Variants of a minibinder against staphylobilin-producing heme oxygenase 2

The target was bacterial heme oxygenase (staphylobilin-producing) 2.

Target sequence: MFIAMNRFKIKLGCEQEFIDIWKGRDSYLNEVSGFQSFNLLQGATNEEYTLFSSHAVWESRAAFDAWTKSEAFRKAHANAGSRRDIYLGHPQLECFEAVI

Starting binder sequence: SAREERRRFQEVIRNLNAFMERAWERAEREGKHFKDGVPREDLEDFLREQARRASRRAVHIVVMWSLFMFILPDELERTIDRVFDSL

Co-folded model of the target and the binder:
Amino acid sequence: MFIAMNRFKIKLGCEQEFIDIWKGRDSYLNEVSGFQSFNLLQGATNEEYTLFSSHAVWESRAAFDAWTKSEAFRKAHANAGSRRDIYLGHPQLECFEAVI
Amino acid sequence: SAREERRRFQEVIRNLNAFMERAWERAEREGKHFKDGVPREDLEDFLREQARRASRRAVHIVVMWSLFMFILPDELERTIDRVFDSL
């Protein structure tokens, strides 16, 4: 099992706009071999931002690798031009493999 | 080995996060949005540096996953291919 996460710091008051970006995007993930699940997770809010993380579960790293090269990935991101003014910094990529 | 491959993969991720932080800071200094603030030359230099440390596959995966929100996938993939084909 392989898990890919991107952590986002979202400016206060922009939380619903950020959620709506993900809701409005066709990911084509249900068509992808080895994809298991996706969730957008909302975490703590402090004086500057609300923490979010994308959380994608894959059967293996190889399945994730193949997805990044696939037509489904390209179609899902063909119109990437999202608002940048809602982010309080760059997303942090984190990846995990299950060892148990 | 699988342990060494995992370590190299995590190193590319760490280096990409550092690259993105620098690009974000530059964009803020210049009053630009980050989507406009990853200069092609800087991205190409980063890719050349990672090519010395990791496989094309590892770099492609990390870069495509991390930057898809900011750079159109076709443009990003063409840039990766151009750099690696020129090595």

Nothing was measured in the laboratory; every structure and every outcome was a computational prediction.

Candidate 1 carried I13→W in helix 1 of the binder, where isoleucine lay against target L93 and C95. Upon this mutation, the complex was predicted to form far less readily, and the starting design remained the incumbent. No reliable binding arrangement emerged, possibly because the bulky indole could not fit between the helix and this target strand.

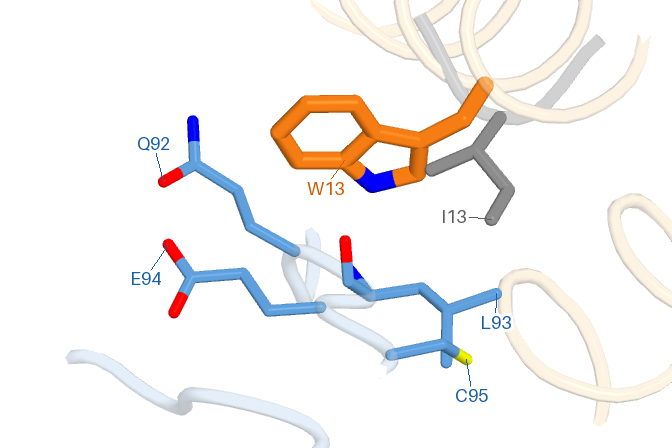
I13→W beside target Q92, L93, E94 and C95, with the old side chain gray, the new one orange and target residues blue. These views use one predicted model apiece and draw its polar contacts as dashes; the text follows the consensus of the predictions, so the two can differ.

Candidate 2 carried L72→D in a binder loop, where leucine only grazed target residues H77 to A80. Taken alone, this variant was expected to bind about as tightly as the incumbent, and it was not kept. Aspartate found no steady partner, although binder W65 gained contact with target N6. The leucine was probably too peripheral to contribute much.

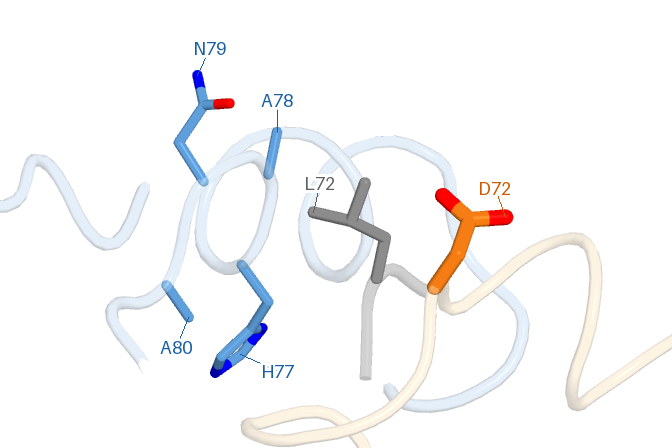
L72→D with target H77, A78, N79 and A80.

Candidate 3 carried M64→G in helix 3, where methionine rested on target F73. The binder bearing it was predicted to hold the target about as well as the incumbent, which stayed. Glycine scarcely reached F73, while binder W65 gained target N6 and binder M69 lost target F8. The methionine's packing appeared dispensable.

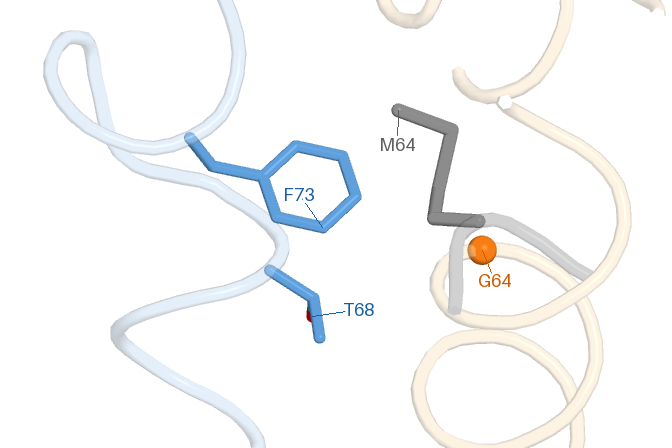
M64→G with target T68 and F73.

Candidate 4 combined N17→I in helix 1 with A58→L in helix 3. N17 had packed against target Q92 and hydrogen-bonded to the backbone of target L93, whereas A58 only brushed target R61. Predicted binding fell sharply, and both mutations were dropped. The complex could not be modelled with confidence. An isoleucine side chain cannot hydrogen-bond, which offered one explanation, but crowding by the leucine was also possible.

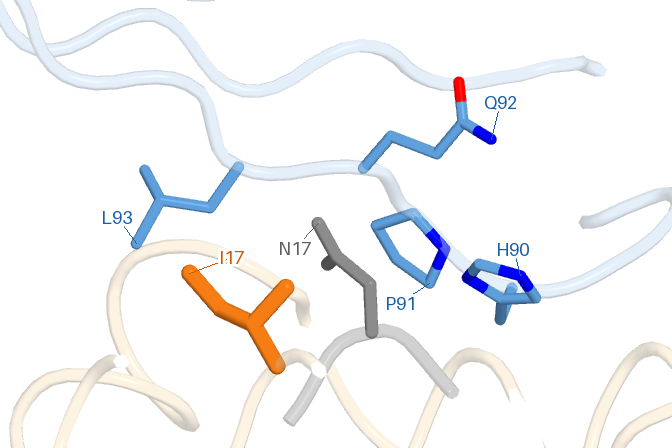
N17→I with target H90, P91, Q92 and L93.

Candidate 5 combined H33→P in a loop with E77→L in helix 4. The histidine had touched target D85, and the glutamate had formed a salt bridge with target R74. With these mutations, the complex was predicted to form far more readily, and the candidate became the incumbent. P33 made no steady contact, and L77 lay against target H77. The binder also shifted: its F68 left target H77 for W67 and R25, gaining a backbone hydrogen bond with the latter, while its F9 and H60 lost target F2 and K69, respectively. This reseating may have underlain the gain, but neither mutation could be credited separately.

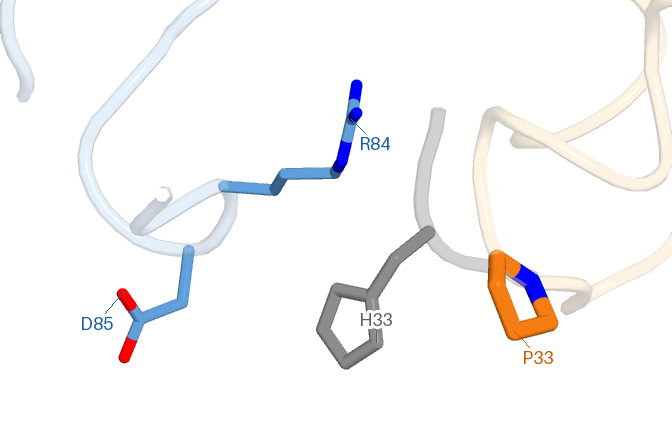
H33→P with target R84 and D85.

Candidate 6 combined R6→V and N17→I in helix 1. R6 had formed a salt bridge with target E97, and N17 had touched target Q92 and L93, hydrogen-bonding to the latter's backbone. The variant was expected to bind far less tightly than the incumbent and was discarded. No dependable placement was found. Loss of the salt bridge may have contributed, but two large setbacks sharing N17→I suggested that the asparagine's amide helped anchor the helix to the target strand.

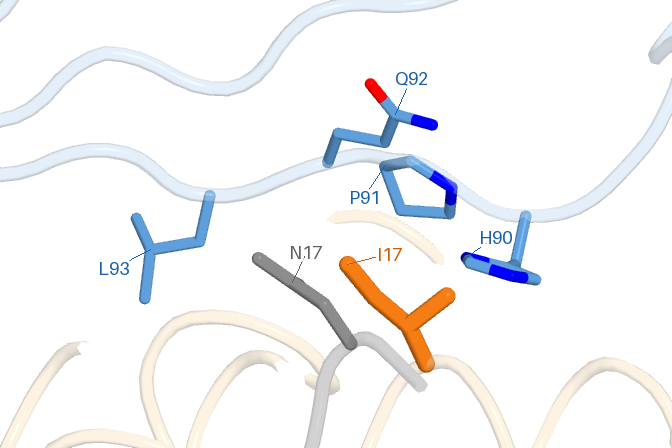
N17→I beside target residues H90 to L93.

Candidate 7 combined Q10→W in helix 1 with W65→M in helix 3. Q10 had lightly touched target C95, while W65 sat among target A4, F64, L93, E94 and C95. The binder bearing both was predicted to hold the target less well than the incumbent and was set aside. W10 packed against C95, and M65 kept most of the old contacts, exchanging target E94 for F2. Binder L72 lost a backbone hydrogen bond to target H77. Added bulk at position 10 or a more flexible chain at 65 could have been responsible.

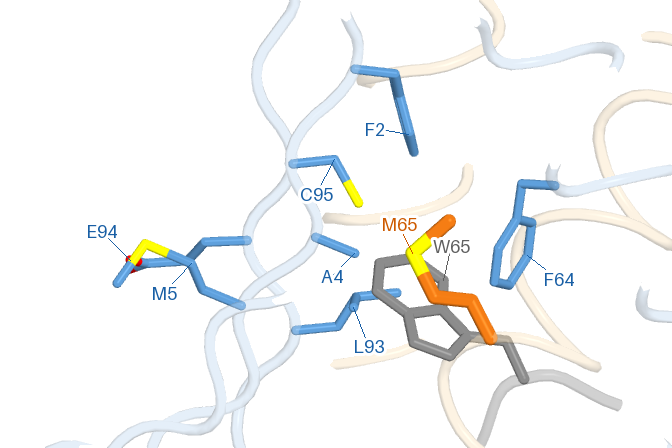
W65→M with target F2, A4, F64, L93, E94 and C95.

Candidate 8 combined the loop mutation F34→Y with M64→Q and F68→L in helix 3. F34 had touched target R84 and H90, and M64 target F73; F68 had lain among target R25, W67, F73 and A76. Predicted binding went down, and the incumbent stood. Y34 kept only H90, and Q64 added target T68. L68 exchanged packing with R25 and A76 for target H77, with backbone hydrogen bonds to R25 and H77, while binder L72 lost its bond to H77. These mixed changes did not single out a cause.

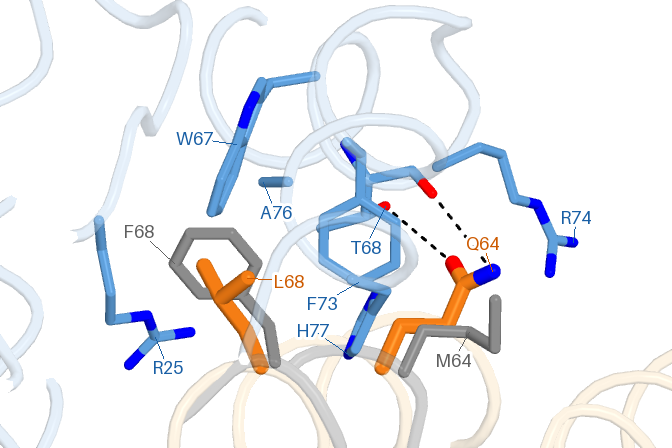
F68→L and M64→Q with target R25, W67, T68, F73, A76 and H77.

Candidate 9 combined F9→D in helix 1 with I61→R and M64→Q in helix 3. F9 had contacted target R61 and C95, I61 target F64 and D65, and M64 target F73. Upon these mutations, the complex was predicted to form about as readily, and none was retained. D9 formed a salt bridge with target R61, and Q64 made only glancing contacts. The new arginine kept D65 but lost F64 and approached the positive charge of target R61, so attraction and repulsion may have offset each other.

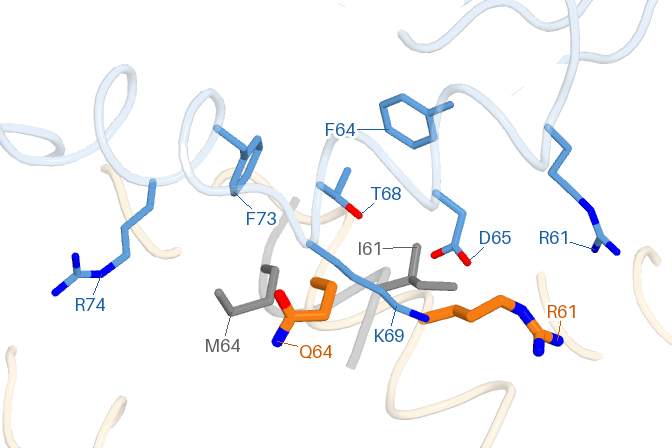
I61→R and M64→Q with target R61, F64, D65, T68 and F73.

Candidate 10 carried W65→I, replacing the helix 3 tryptophan that contacted target A4, F64, L93, E94 and C95. Taken alone, this variant was expected to bind about as tightly as the incumbent, which was retained. Isoleucine packed against target F2, F64, L93 and C95, with mixed gains and losses elsewhere. This largely nonpolar patch apparently accepted a smaller hydrophobic side chain in place of the indole.

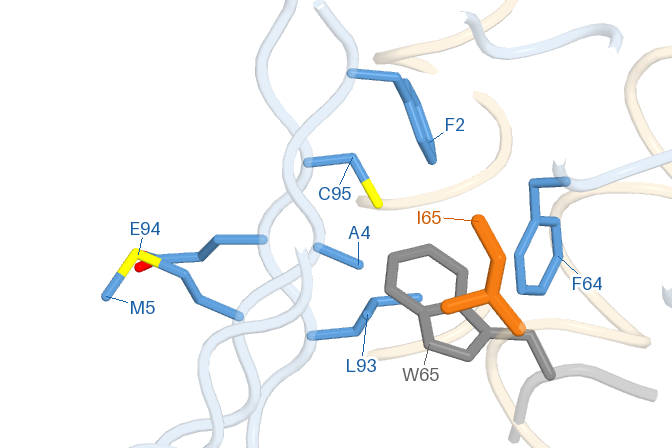
W65→I with target F2, A4, F64, L93, E94 and C95.

Candidate 11 carried R57→E in helix 3, where arginine lay close to the likewise positive target K69. The binder bearing it was predicted to hold the target better than the incumbent and took its place. Glutamate formed a salt bridge with K69. Turning repulsion into attraction probably outweighed both its proximity to the negative target D65 and the loss of binder L72's backbone hydrogen bond to target H77.

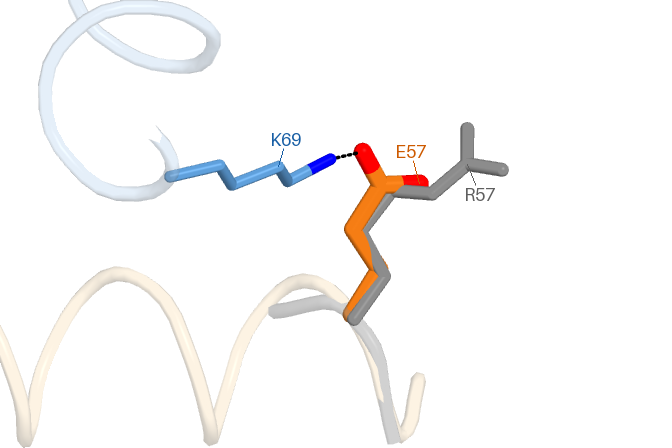
R57→E with target K69.

Candidate 12 carried D74→E in helix 4, where aspartate just reached target A78. Computed binding declined, and the mutation was not adopted. Glutamate had no steady partner. Elsewhere, binder W65 lost target E94 and C95, binder F34 moved from target R84 to H90, and binder H60 gained a hydrogen bond to target D65. The contacts did not clearly explain why one extra methylene was costly here.

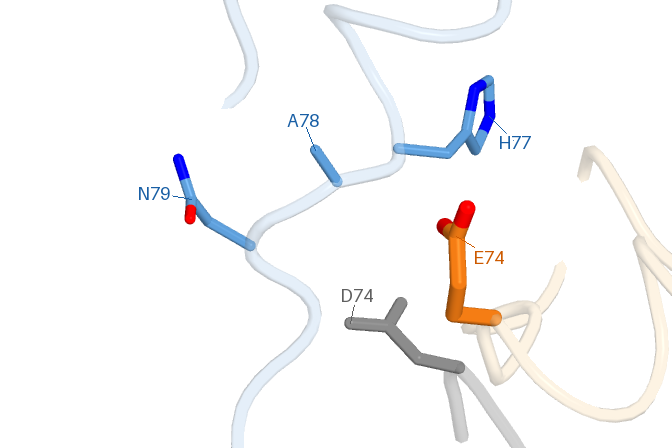
D74→E with target H77, A78 and N79.

Candidate 13 carried I61→T in helix 3, where isoleucine packed against target F64 and D65. Upon this mutation, the complex was predicted to form more readily, and T61 was carried forward. Threonine preserved both contacts and added a hydrogen bond to D65, while binder F9, M64 and L67 gained target F2, T68 and F73, respectively. It probably suited this mixed surface by offering a methyl group to the ring and a hydroxyl to the carboxylate.

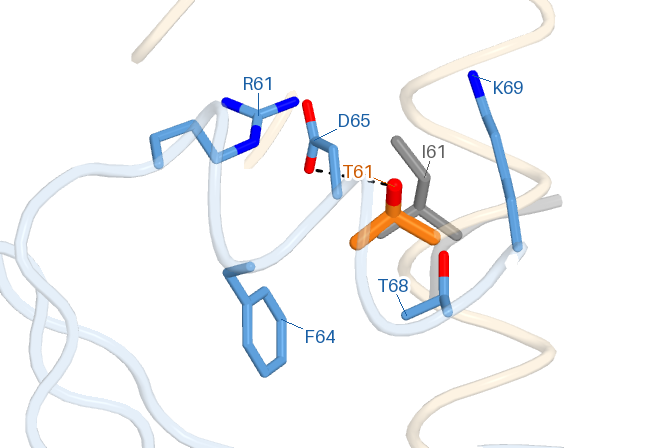
I61→T with target R61, F64, D65, T68 and K69.

Candidate 14 combined M20→A, F68→A and L77→E in helices 1, 3 and 4. M20 had rested on target H90. F68 had contacted target W22, R25, W67, F73 and A76, and L77 had only skimmed target R74 and H77. The variant was expected to bind more tightly than the incumbent and replaced it. A20 still touched H90, A68 lay against F73 and H77, and E77 restored the original salt bridge with R74. Binder N17 and E21 gained backbone-mediated hydrogen bonds with target Q92 and H90. Smaller side chains may have allowed closer seating, although the three effects were not separated.

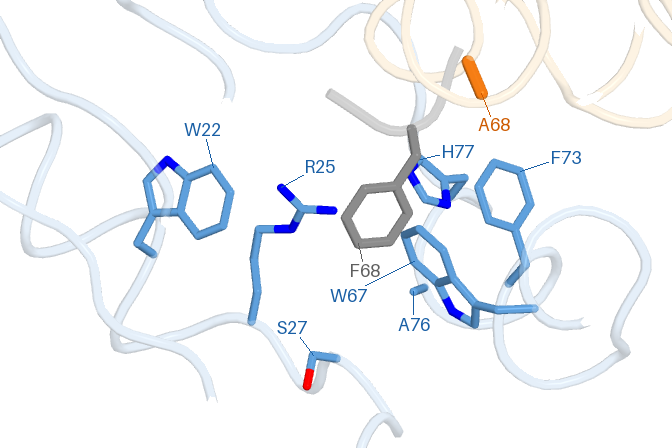
F68→A with target W22, R25, W67, F73, A76 and H77.

Candidate 15 carried W24→H in helix 1, where tryptophan spanned target R84, Y87, G89 and H90. The binder bearing it was predicted to hold the target about as well as the incumbent, so W24 stayed. Histidine touched only G89 and H90 but hydrogen-bonded to the G89 backbone, which may have compensated for the reduced packing.

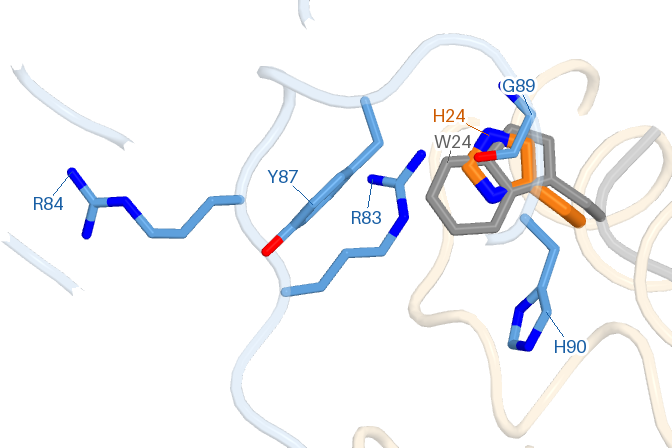
W24→H with target R84, Y87, G89 and H90.

Candidate 16 combined E21→N in helix 1 with K32→L in a loop. E21 had hydrogen-bonded to the backbone of target H90, and K32 had made a backbone hydrogen bond with target R84. Predicted binding was essentially flat, and neither mutation was kept. N21 bonded to target Q92 instead, apparently an even exchange. L32 preserved the bond to R84, as suited an interaction made through the main chain.

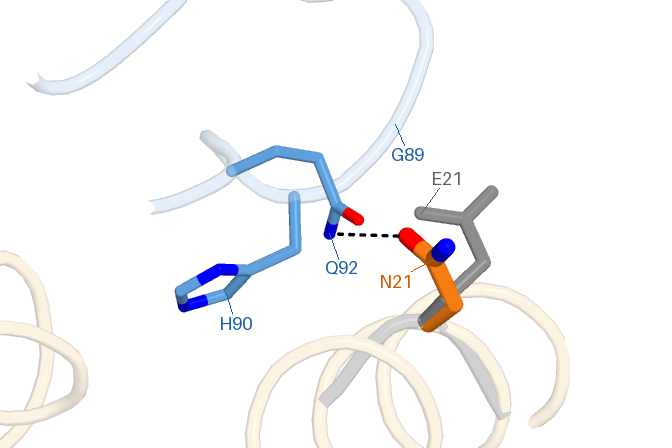
E21→N with target G89, H90 and Q92.

Candidate 17 carried E5→D in helix 1, where glutamate formed a salt bridge with target R61. Upon this mutation, the complex was predicted to form about as readily, leaving the incumbent in place. Aspartate made the same bridge, suggesting that side-chain length mattered little here.

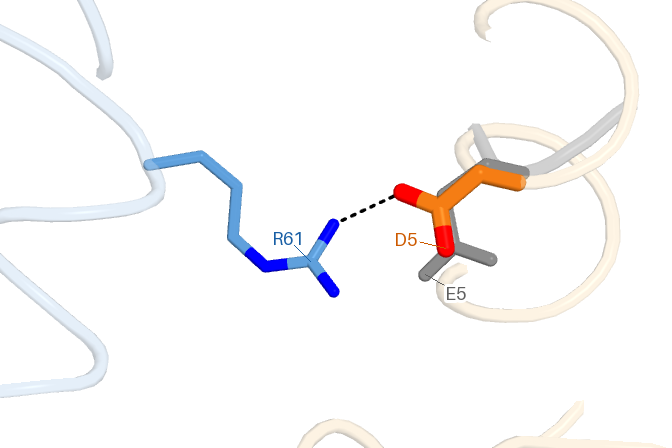
E5→D with target R61.

Candidate 18 combined M69→Q in helix 3 with D74→E in helix 4. M69 had packed against target F8 and P91 and shared a main-chain hydrogen bond with target G81; D74 by now formed a salt bridge with target R74. The variant was expected to bind about as tightly as the incumbent and was not adopted. Q69 kept P91 and gained a hydrogen bond to target N6 and a backbone one with target S82, while E74 hardly met R74. The new polar contacts may have balanced the losses.

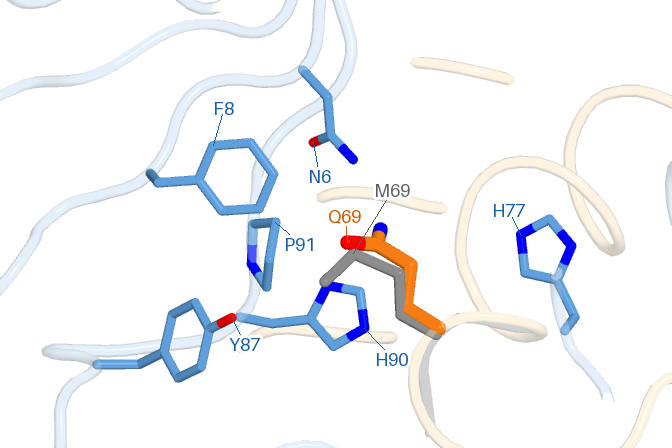
M69→Q with target N6, F8, H77, Y87, H90 and P91.

Candidate 19 combined P73→K, D74→E and E77→D in helix 4. The proline had contacted target F73, R74 and H77, and both acids had paired with R74. The binder bearing all three was predicted to hold the target about as well as the incumbent, which remained. K73 touched target K69, F73 and R74, and E74 kept the salt bridge, but D77 had no steady contact. One acidic partner for R74 may have sufficed.

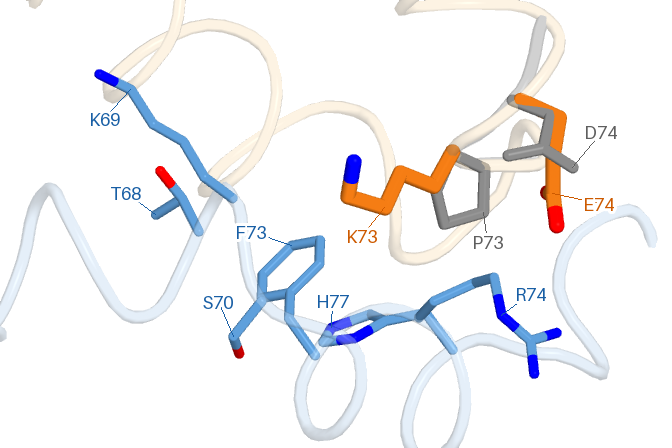
P73→K and D74→E with target K69, F73, R74 and H77.

The best design overall was candidate 14, whose interface was confidently modelled and whose predicted binding far exceeded that of the start. It carried M20→A, H33→P, R57→E, I61→T and F68→A, with position 77 back at glutamate.

Final binder sequence: SAREERRRFQEVIRNLNAFAERAWERAEREGKPFKDGVPREDLEDFLREQARRASREAVHTVVMWSLAMFILPDELERTIDRVFDSL

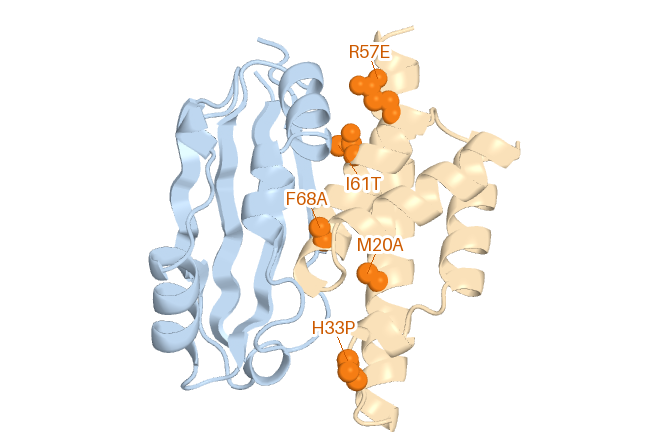
The final complex, with the target pale blue, the binder pale orange and side chains that differ from the start as orange spheres.

Overall, the predictions favored a binder that laid helix 1 along target residues H90 to E97 and helix 3 across target F64, D65 and F73. In helix 1, they favored a compact hydrophobic residue at position 13 and asparagine at 17, hydrogen-bonded to the target backbone. In helix 3, the individually supported choices were threonine at 61, bonded to target D65, and glutamate rather than arginine at 57, although its salt bridge with target K69 was absent from the final model. Either tryptophan or isoleucine at binder position 65 covered the nonpolar patch around target F64 and L93.

The preferred binder also had alanines at 20 and 68 and proline at 33, each supported only in combination, and it offered acids to target R61 from position 5 and to target R74 from positions 74 and 77. Binder positions 21, 24, 32, 64 and 72 tolerated change. The predictions argued most strongly against tryptophan at 13 and combinations containing isoleucine at 17. They also disfavored glutamate at 74 when it was introduced alone, although later combinations accommodated it.